Client: The target is UPF0235 protein OCH239_11785, from Alphaproteobacteria.

Target sequence: MKPPDLSHLAQPGSTLSLRVTPRASRDAVEETAAGLKVRVTAPPEDGKANAAVQKLLAKALGIAKTRLTLIAGQTSRDKVFRID

Starting nanobody, numbered sequentially: QVQLQESGGGLVQPGGSLRLSCTASESIILLEQIGWYRQISGKERELVARIETWVDRIDYSDSVKGRFTITRDNTKNTVYLQMNSLKRGDTAVYYCNARRRLFGKVRDIWGQGTQVTVSS

Folding the sequences together gives this model.
């Protein structure tokens, strides 16, 4: 599934608050007033969901994956990414 | 909007201890900063202790270093302030404060405050 166009959020130095659902039926990203709701099919174990989330966010934002740093929530469904 | 609820204030003798709690209505992982300020009667609100959550750094004011310890429990969305060796000069209203950064916008959130009185 093609993620929505979130390029308006791709400002260097900004942060994105996420609520992540791993093991979802499909990948999806939804902008809400409280942040981004992100669904990934990947399981949560061994950083698989984190990698899938990063990839999906990069595509939605229209930026290189390496510009996204997970700065909080490594093992939580609540996560914060910084755009470098 | 994030809400903060403090508890644990009260009356204590000099040299005593109290533990303050602050529970957030959302995950403290999402808060850039969370901590404690106090307002001593007749003075401006001042930092006591603050966690920079995303870099896991703690800042204490010089007046409380070695006596107060801030900790957090992410599973309970709660931060604690353990106040030991309390002095009469620690008498103040203690406020929980958090900084929420969302899409580049910053909001500071304050609790209602809890009174700590150190008196014999």

Consultant: Every structure, and every gain, loss or neutral effect, is a computational estimate rather than a measurement.

Client: The first variant is R100S, in the binder's CDR3. R100 hydrogen-bonds to target S17 and the backbone of A34. What happens?

Consultant: The substitution is expected to reduce affinity. S100 makes no lasting contact, perhaps because serine is too short for this space.

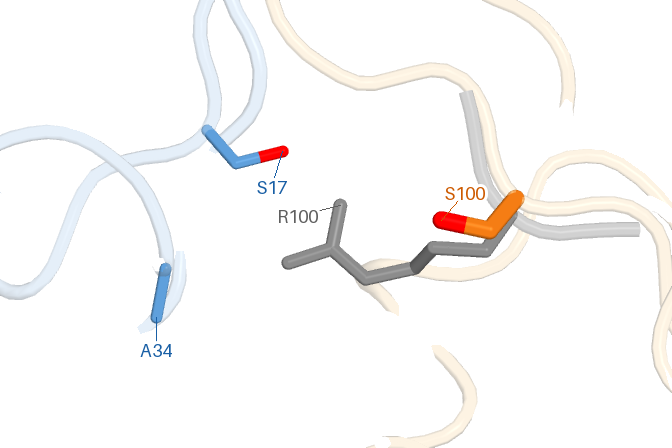
R100S near target S17 and A34, with the old side chain gray, the new one orange and target residues blue. These views use one predicted model apiece and draw its polar contacts as dashes; only those that persist from model to model count as bonds in the text.

Client: What about R57K in CDR2, where the arginine has no stable contact with the target?

Consultant: It is computed to be neutral. Lysine keeps the charge and also stays clear of the target.

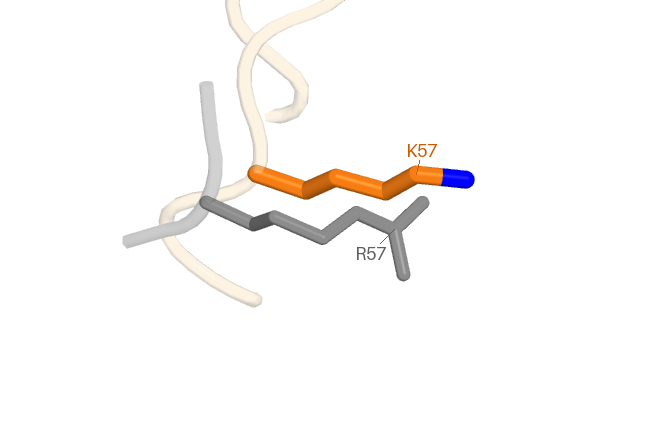
R57K, with no target residue close enough to be drawn.

Client: S27 in CDR1 rests against target D78. How does S27D fare?

Consultant: It is strongly disfavored by the calculation. No reliable binding pose emerges, so repulsion between the new aspartate and D78 is only a plausible explanation.

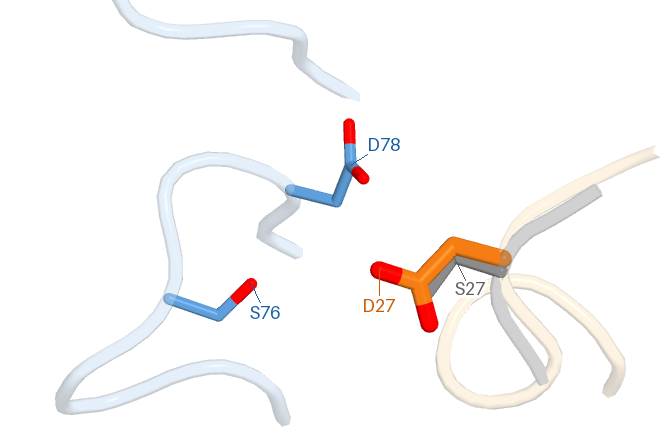
S27D with target S76 and D78.

Client: And R101L? This CDR3 arginine only grazes target T15 and S17.

Consultant: Affinity is expected to stay about the same. Leucine brushes the same residues, suggesting that the positive charge contributes little.

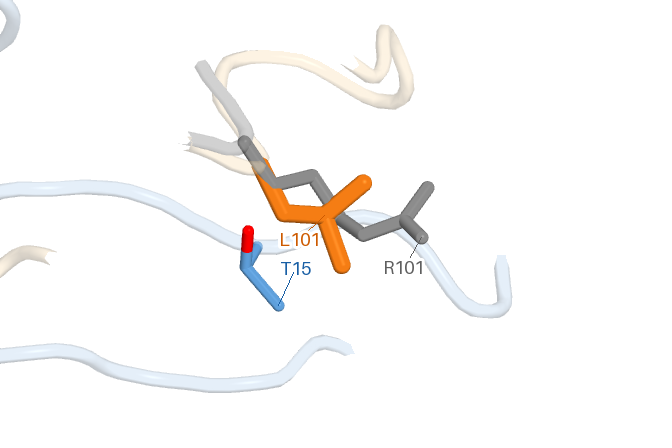
R101L beside target T15.

Client: W54 in CDR2 lies against target T15, I71, A72 and V80. What does W54T do?

Consultant: It is expected to reduce affinity sharply, and the complex cannot be modelled with confidence. Threonine is probably too small to cover this largely nonpolar patch as the tryptophan ring does.

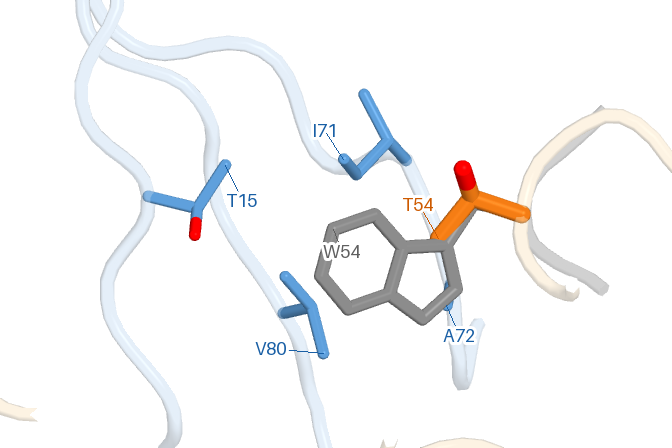
W54T with target T15, I71, A72 and V80.

Client: L30 in CDR1 touches target S17 and D78. How does L30I compare?

Consultant: It is computed to be unfavorable. Isoleucine keeps S17 but loses D78. Branching nearer the backbone likely leaves it less able to span these target strands.

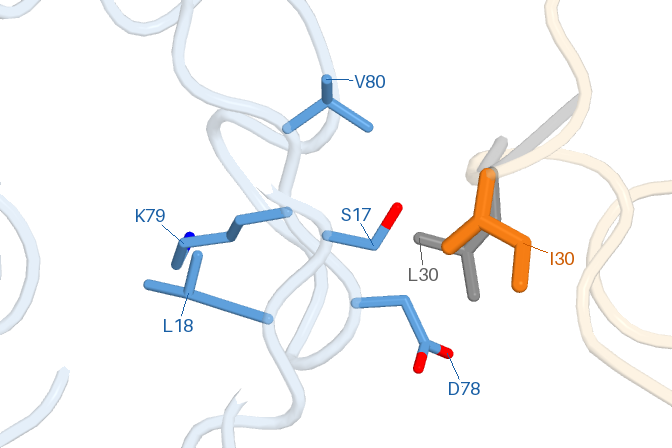
L30I with target S17, L18, D78, K79 and V80.

Client: Next is F103Y in CDR3. The phenylalanine sits against target L9, L16, G35 and L36.

Consultant: This one is expected to enhance affinity and becomes the baseline. Tyrosine keeps L9, G35 and L36, exchanges L16 for E31, and hydrogen-bonds to the backbone of T32 and G35. Its hydroxyl may anchor the ring at the polar edge of a hydrophobic site.

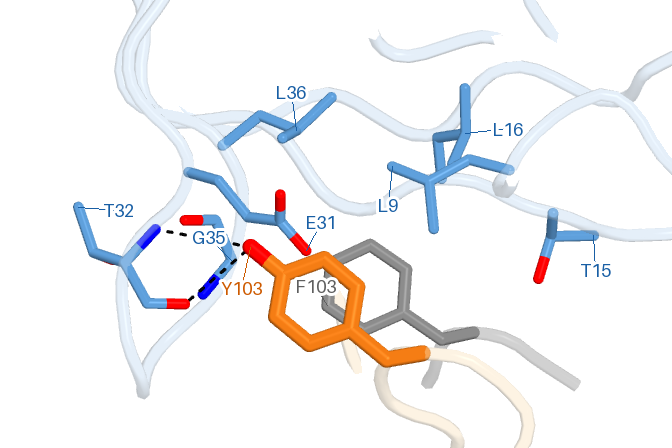
F103Y with target L9, L16, E31, T32, G35 and L36.

Client: With Y103 in place, what about L30S, replacing the leucine that meets target S17 and D78?

Consultant: The calculation disfavors it heavily. Serine makes only glancing contact with S17, D78 and V80, and binder R100 loses its hydrogen bond to S17. Bulk here may support neighboring interactions too.

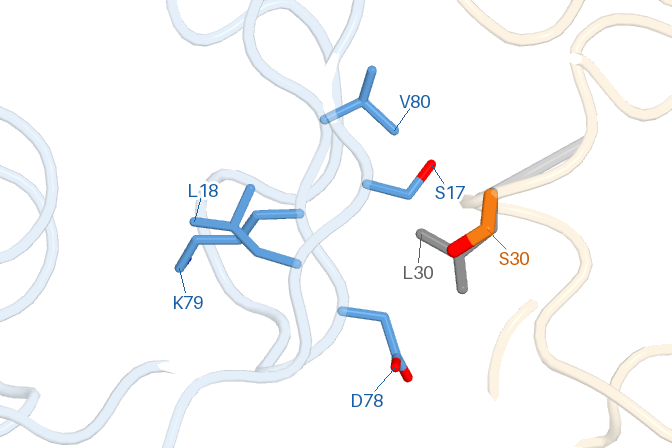
L30S with target S17, D78 and V80.

Client: Y103 contacts target L9, E31, G35 and L36 and bonds to the backbone of T32 and G35. What follows from Y103E?

Consultant: It is computed to be very unfavorable. Glutamate retains only L9 and puts its negative charge near target E31, while binder R100 loses its bond to S17. Lost ring packing and charge repulsion probably both contribute.

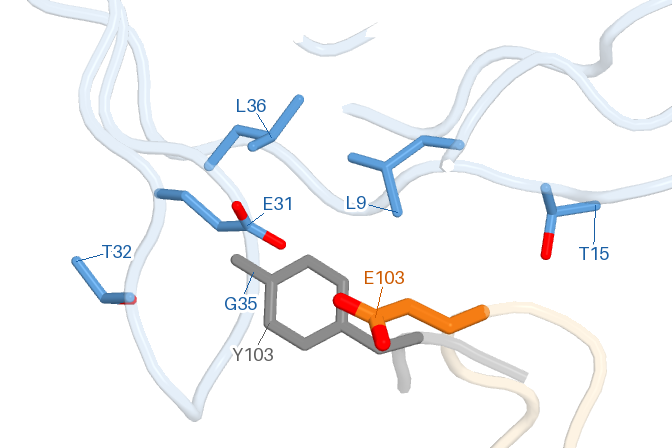
Y103E with target L9, E31, T32, G35 and L36.

Client: How about R100Q, replacing the arginine that bonds to target S17 and the A34 backbone?

Consultant: The calculation shows no clear preference, so R100 stays. Glutamine has no persistent target contact, which suggests those bonds are dispensable in this baseline. Contacts do not explain why serine fared worse; side-chain length or the arrival of Y103 might matter.

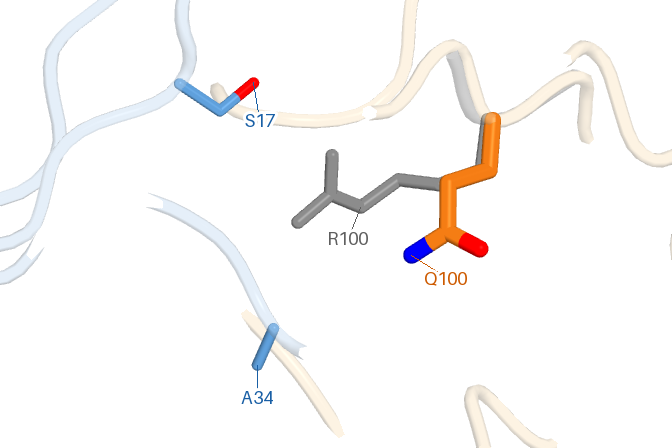
R100Q with target S17 and A34.

Client: And S27G, removing the side chain that leans on target D78?

Consultant: It is computed to make little difference, and S27 stays. Glycine hardly reaches D78, so avoiding a negative charge here seems more important than keeping the serine contact.

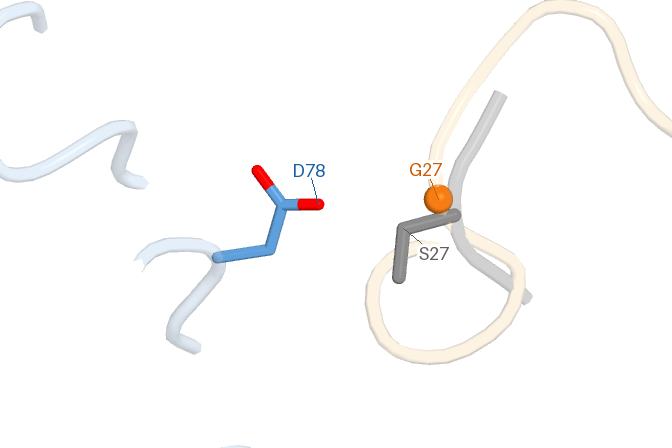
S27G beside target D78.

Client: What does L30W do to the design, given the leucine's contacts with target S17 and D78?

Consultant: It is favored by the calculation and joins Y103 in the baseline. Tryptophan keeps both contacts, adds L18 and R19, and hydrogen-bonds to the backbone of L18 and K79. The broad ring appears to bridge neighboring strands, with polar bonds fixing the residue in place.

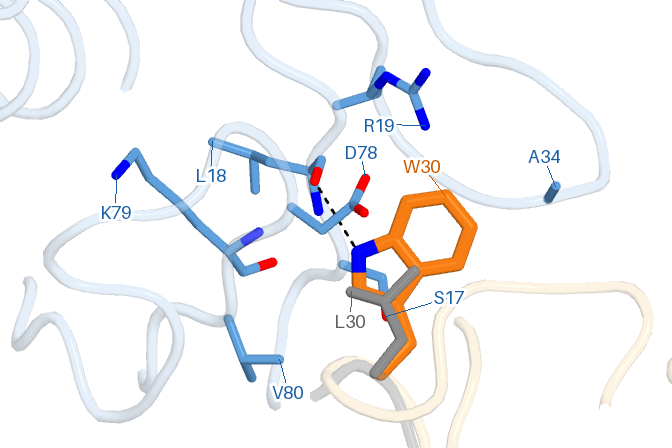
L30W with target S17, L18, R19, D78 and K79.

Client: Next door, binder I29 now touches target A72, G73 and D78. What about I29W?

Consultant: It is expected to reduce affinity substantially. Tryptophan keeps those contacts and adds S76, so the contacts do not account for the result. The larger ring might strain CDR1 beside W30.

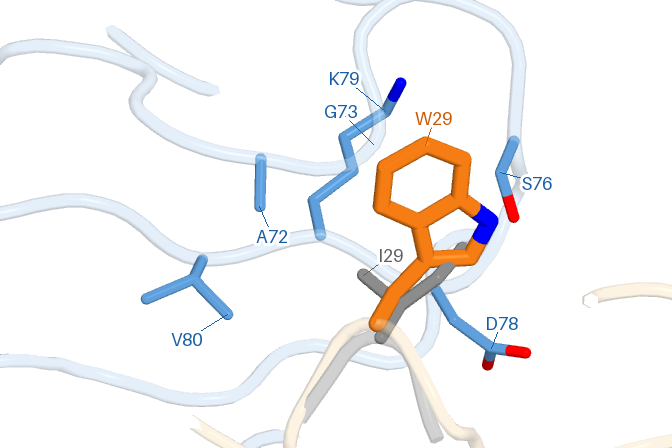
I29W with target A72, G73, S76 and D78.

Client: Y103F takes the hydroxyl off the residue that bonds to the target's T32 and G35 backbone. How does that compare now?

Consultant: It is computed to be roughly neutral, and Y103 stays. Phenylalanine meets L9, L16 and G35 and forms a backbone-to-backbone hydrogen bond with T15, while binder I29 loses G73. That alternative fit may compensate, so tyrosine's earlier advantage seems to depend on context.

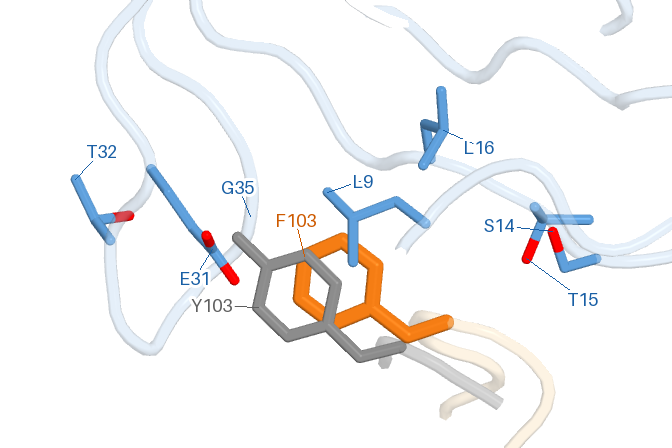
Y103F with target L9, T15, L16, T32 and G35.

Client: What about Y103E on this W30 baseline, replacing the ring among target L9, E31, G35 and L36?

Consultant: Again it is strongly disfavored by the calculation. Glutamate only skims L9 and S14; binder I29 loses G73, and binder L102 loses A34. A charged side chain appears poorly suited to this site in either background.

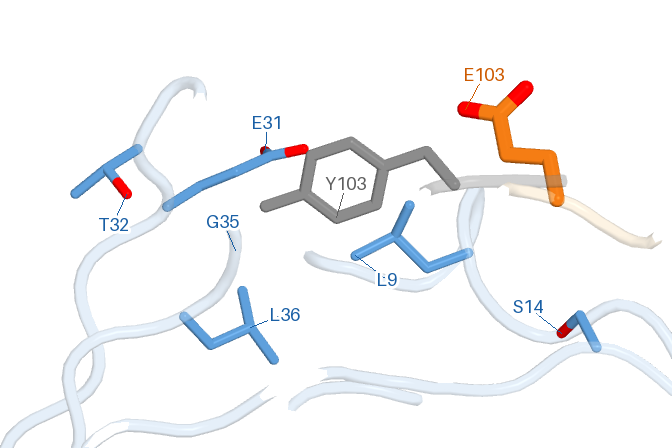
Y103E with target L9, S14, E31, G35 and L36.

Client: W30 covers target S17, L18, R19 and D78 and bonds to the L18 and K79 backbone. How does W30A do?

Consultant: It is computed to be highly unfavorable. Alanine scarcely reaches S17 and V80, and the hydrogen bonds disappear. Like serine, it probably leaves too much surface uncovered.

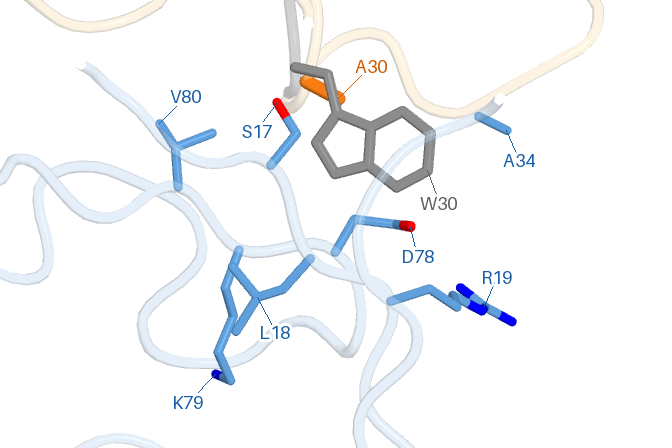
W30A with target S17, L18, R19, D78, K79 and V80.

Client: And Y103L, where tyrosine contacts target L9, E31, G35 and L36 and bonds to the nearby backbone?

Consultant: That is expected to reduce affinity. Leucine holds only L9, and binder L102 slips off A34. Hydrophobicity alone seems insufficient; a flat aromatic ring likely fills the site better.

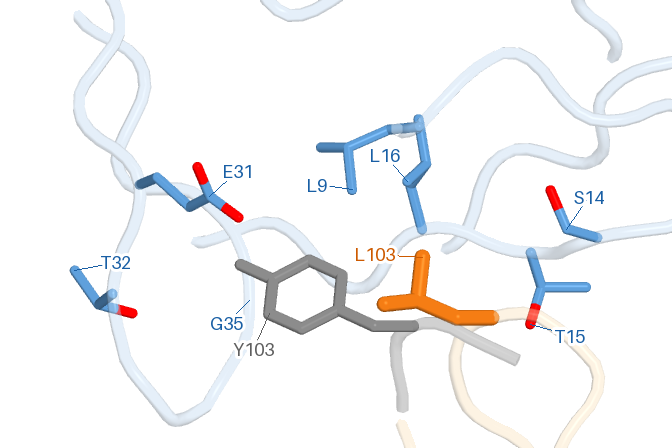
Y103L with target L9, E31, T32 and G35.

Client: What comes of R101V, at the arginine that lightly brushes target T15 and S17?

Consultant: It is computed to be favorable and enters the baseline. Valine brushes the same residues, so contacts offer no explanation. Leucine was neutral earlier, which argues against charge removal alone; valine's branching near the backbone may steady CDR3.

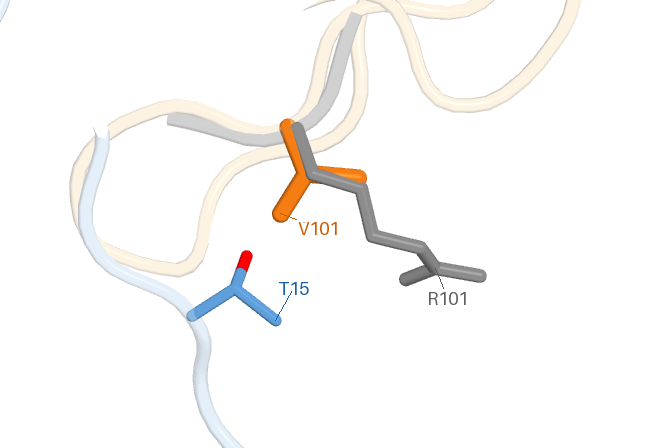
R101V beside target T15.

Client: How does W54H fare, replacing the ring over target T15, I71, A72 and V80?

Consultant: The calculation disfavors it. Histidine keeps I71 and V80 but loses T15 and A72, and binder W30 loses its bond to the K79 backbone. The smaller, more polar ring probably covers the patch only partly.

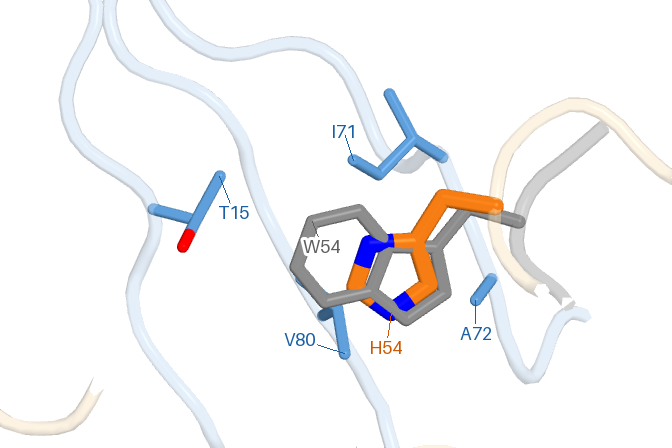
W54H with target T15, I71, A72 and V80.

Client: Which design is best overall?

Consultant: The one carrying L30W+R101V+F103Y. It is expected to enhance affinity greatly over the starting nanobody, and its interface is predicted with confidence.

Final sequence: QVQLQESGGGLVQPGGSLRLSCTASESIIWLEQIGWYRQISGKERELVARIETWVDRIDYSDSVKGRFTITRDNTKNTVYLQMNSLKRGDTAVYYCNARRVLYGKVRDIWGQGTQVTVSS

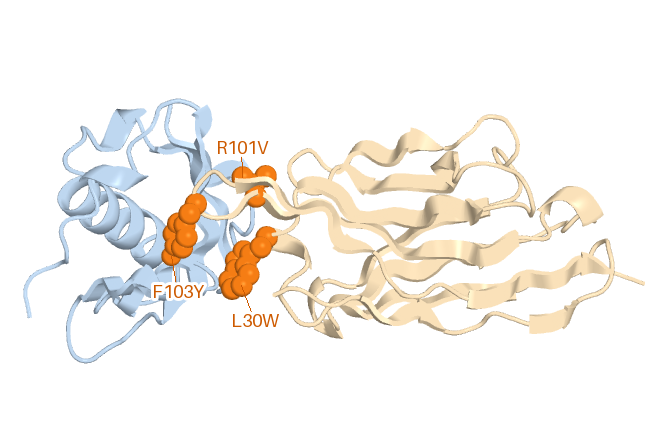
The final complex, with the target pale blue, the binder pale orange and side chains that differ from the start as orange spheres.

Client: So what does this target want from a binder?

Consultant: The predictions favor aromatic anchors at binder positions 30, 54 and 103. W30 spans the target strands around S17 and D78 and bonds to their backbone. W54 covers the patch around I71 and V80. Position 103 suits a ring between target L9 and G35, with tyrosine ahead of phenylalanine at first and about level once W30 is present.

Around these anchors, the predictions prefer isoleucine to tryptophan at binder position 29 and valine to arginine at 101. They accept serine or glycine at 27 and arginine or glutamine at 100, though serine at 100 was disfavored in the starting design. Above all, they argue against shrinking the anchors, adding a bulky ring at 29, or placing acidic side chains near target D78 or E31.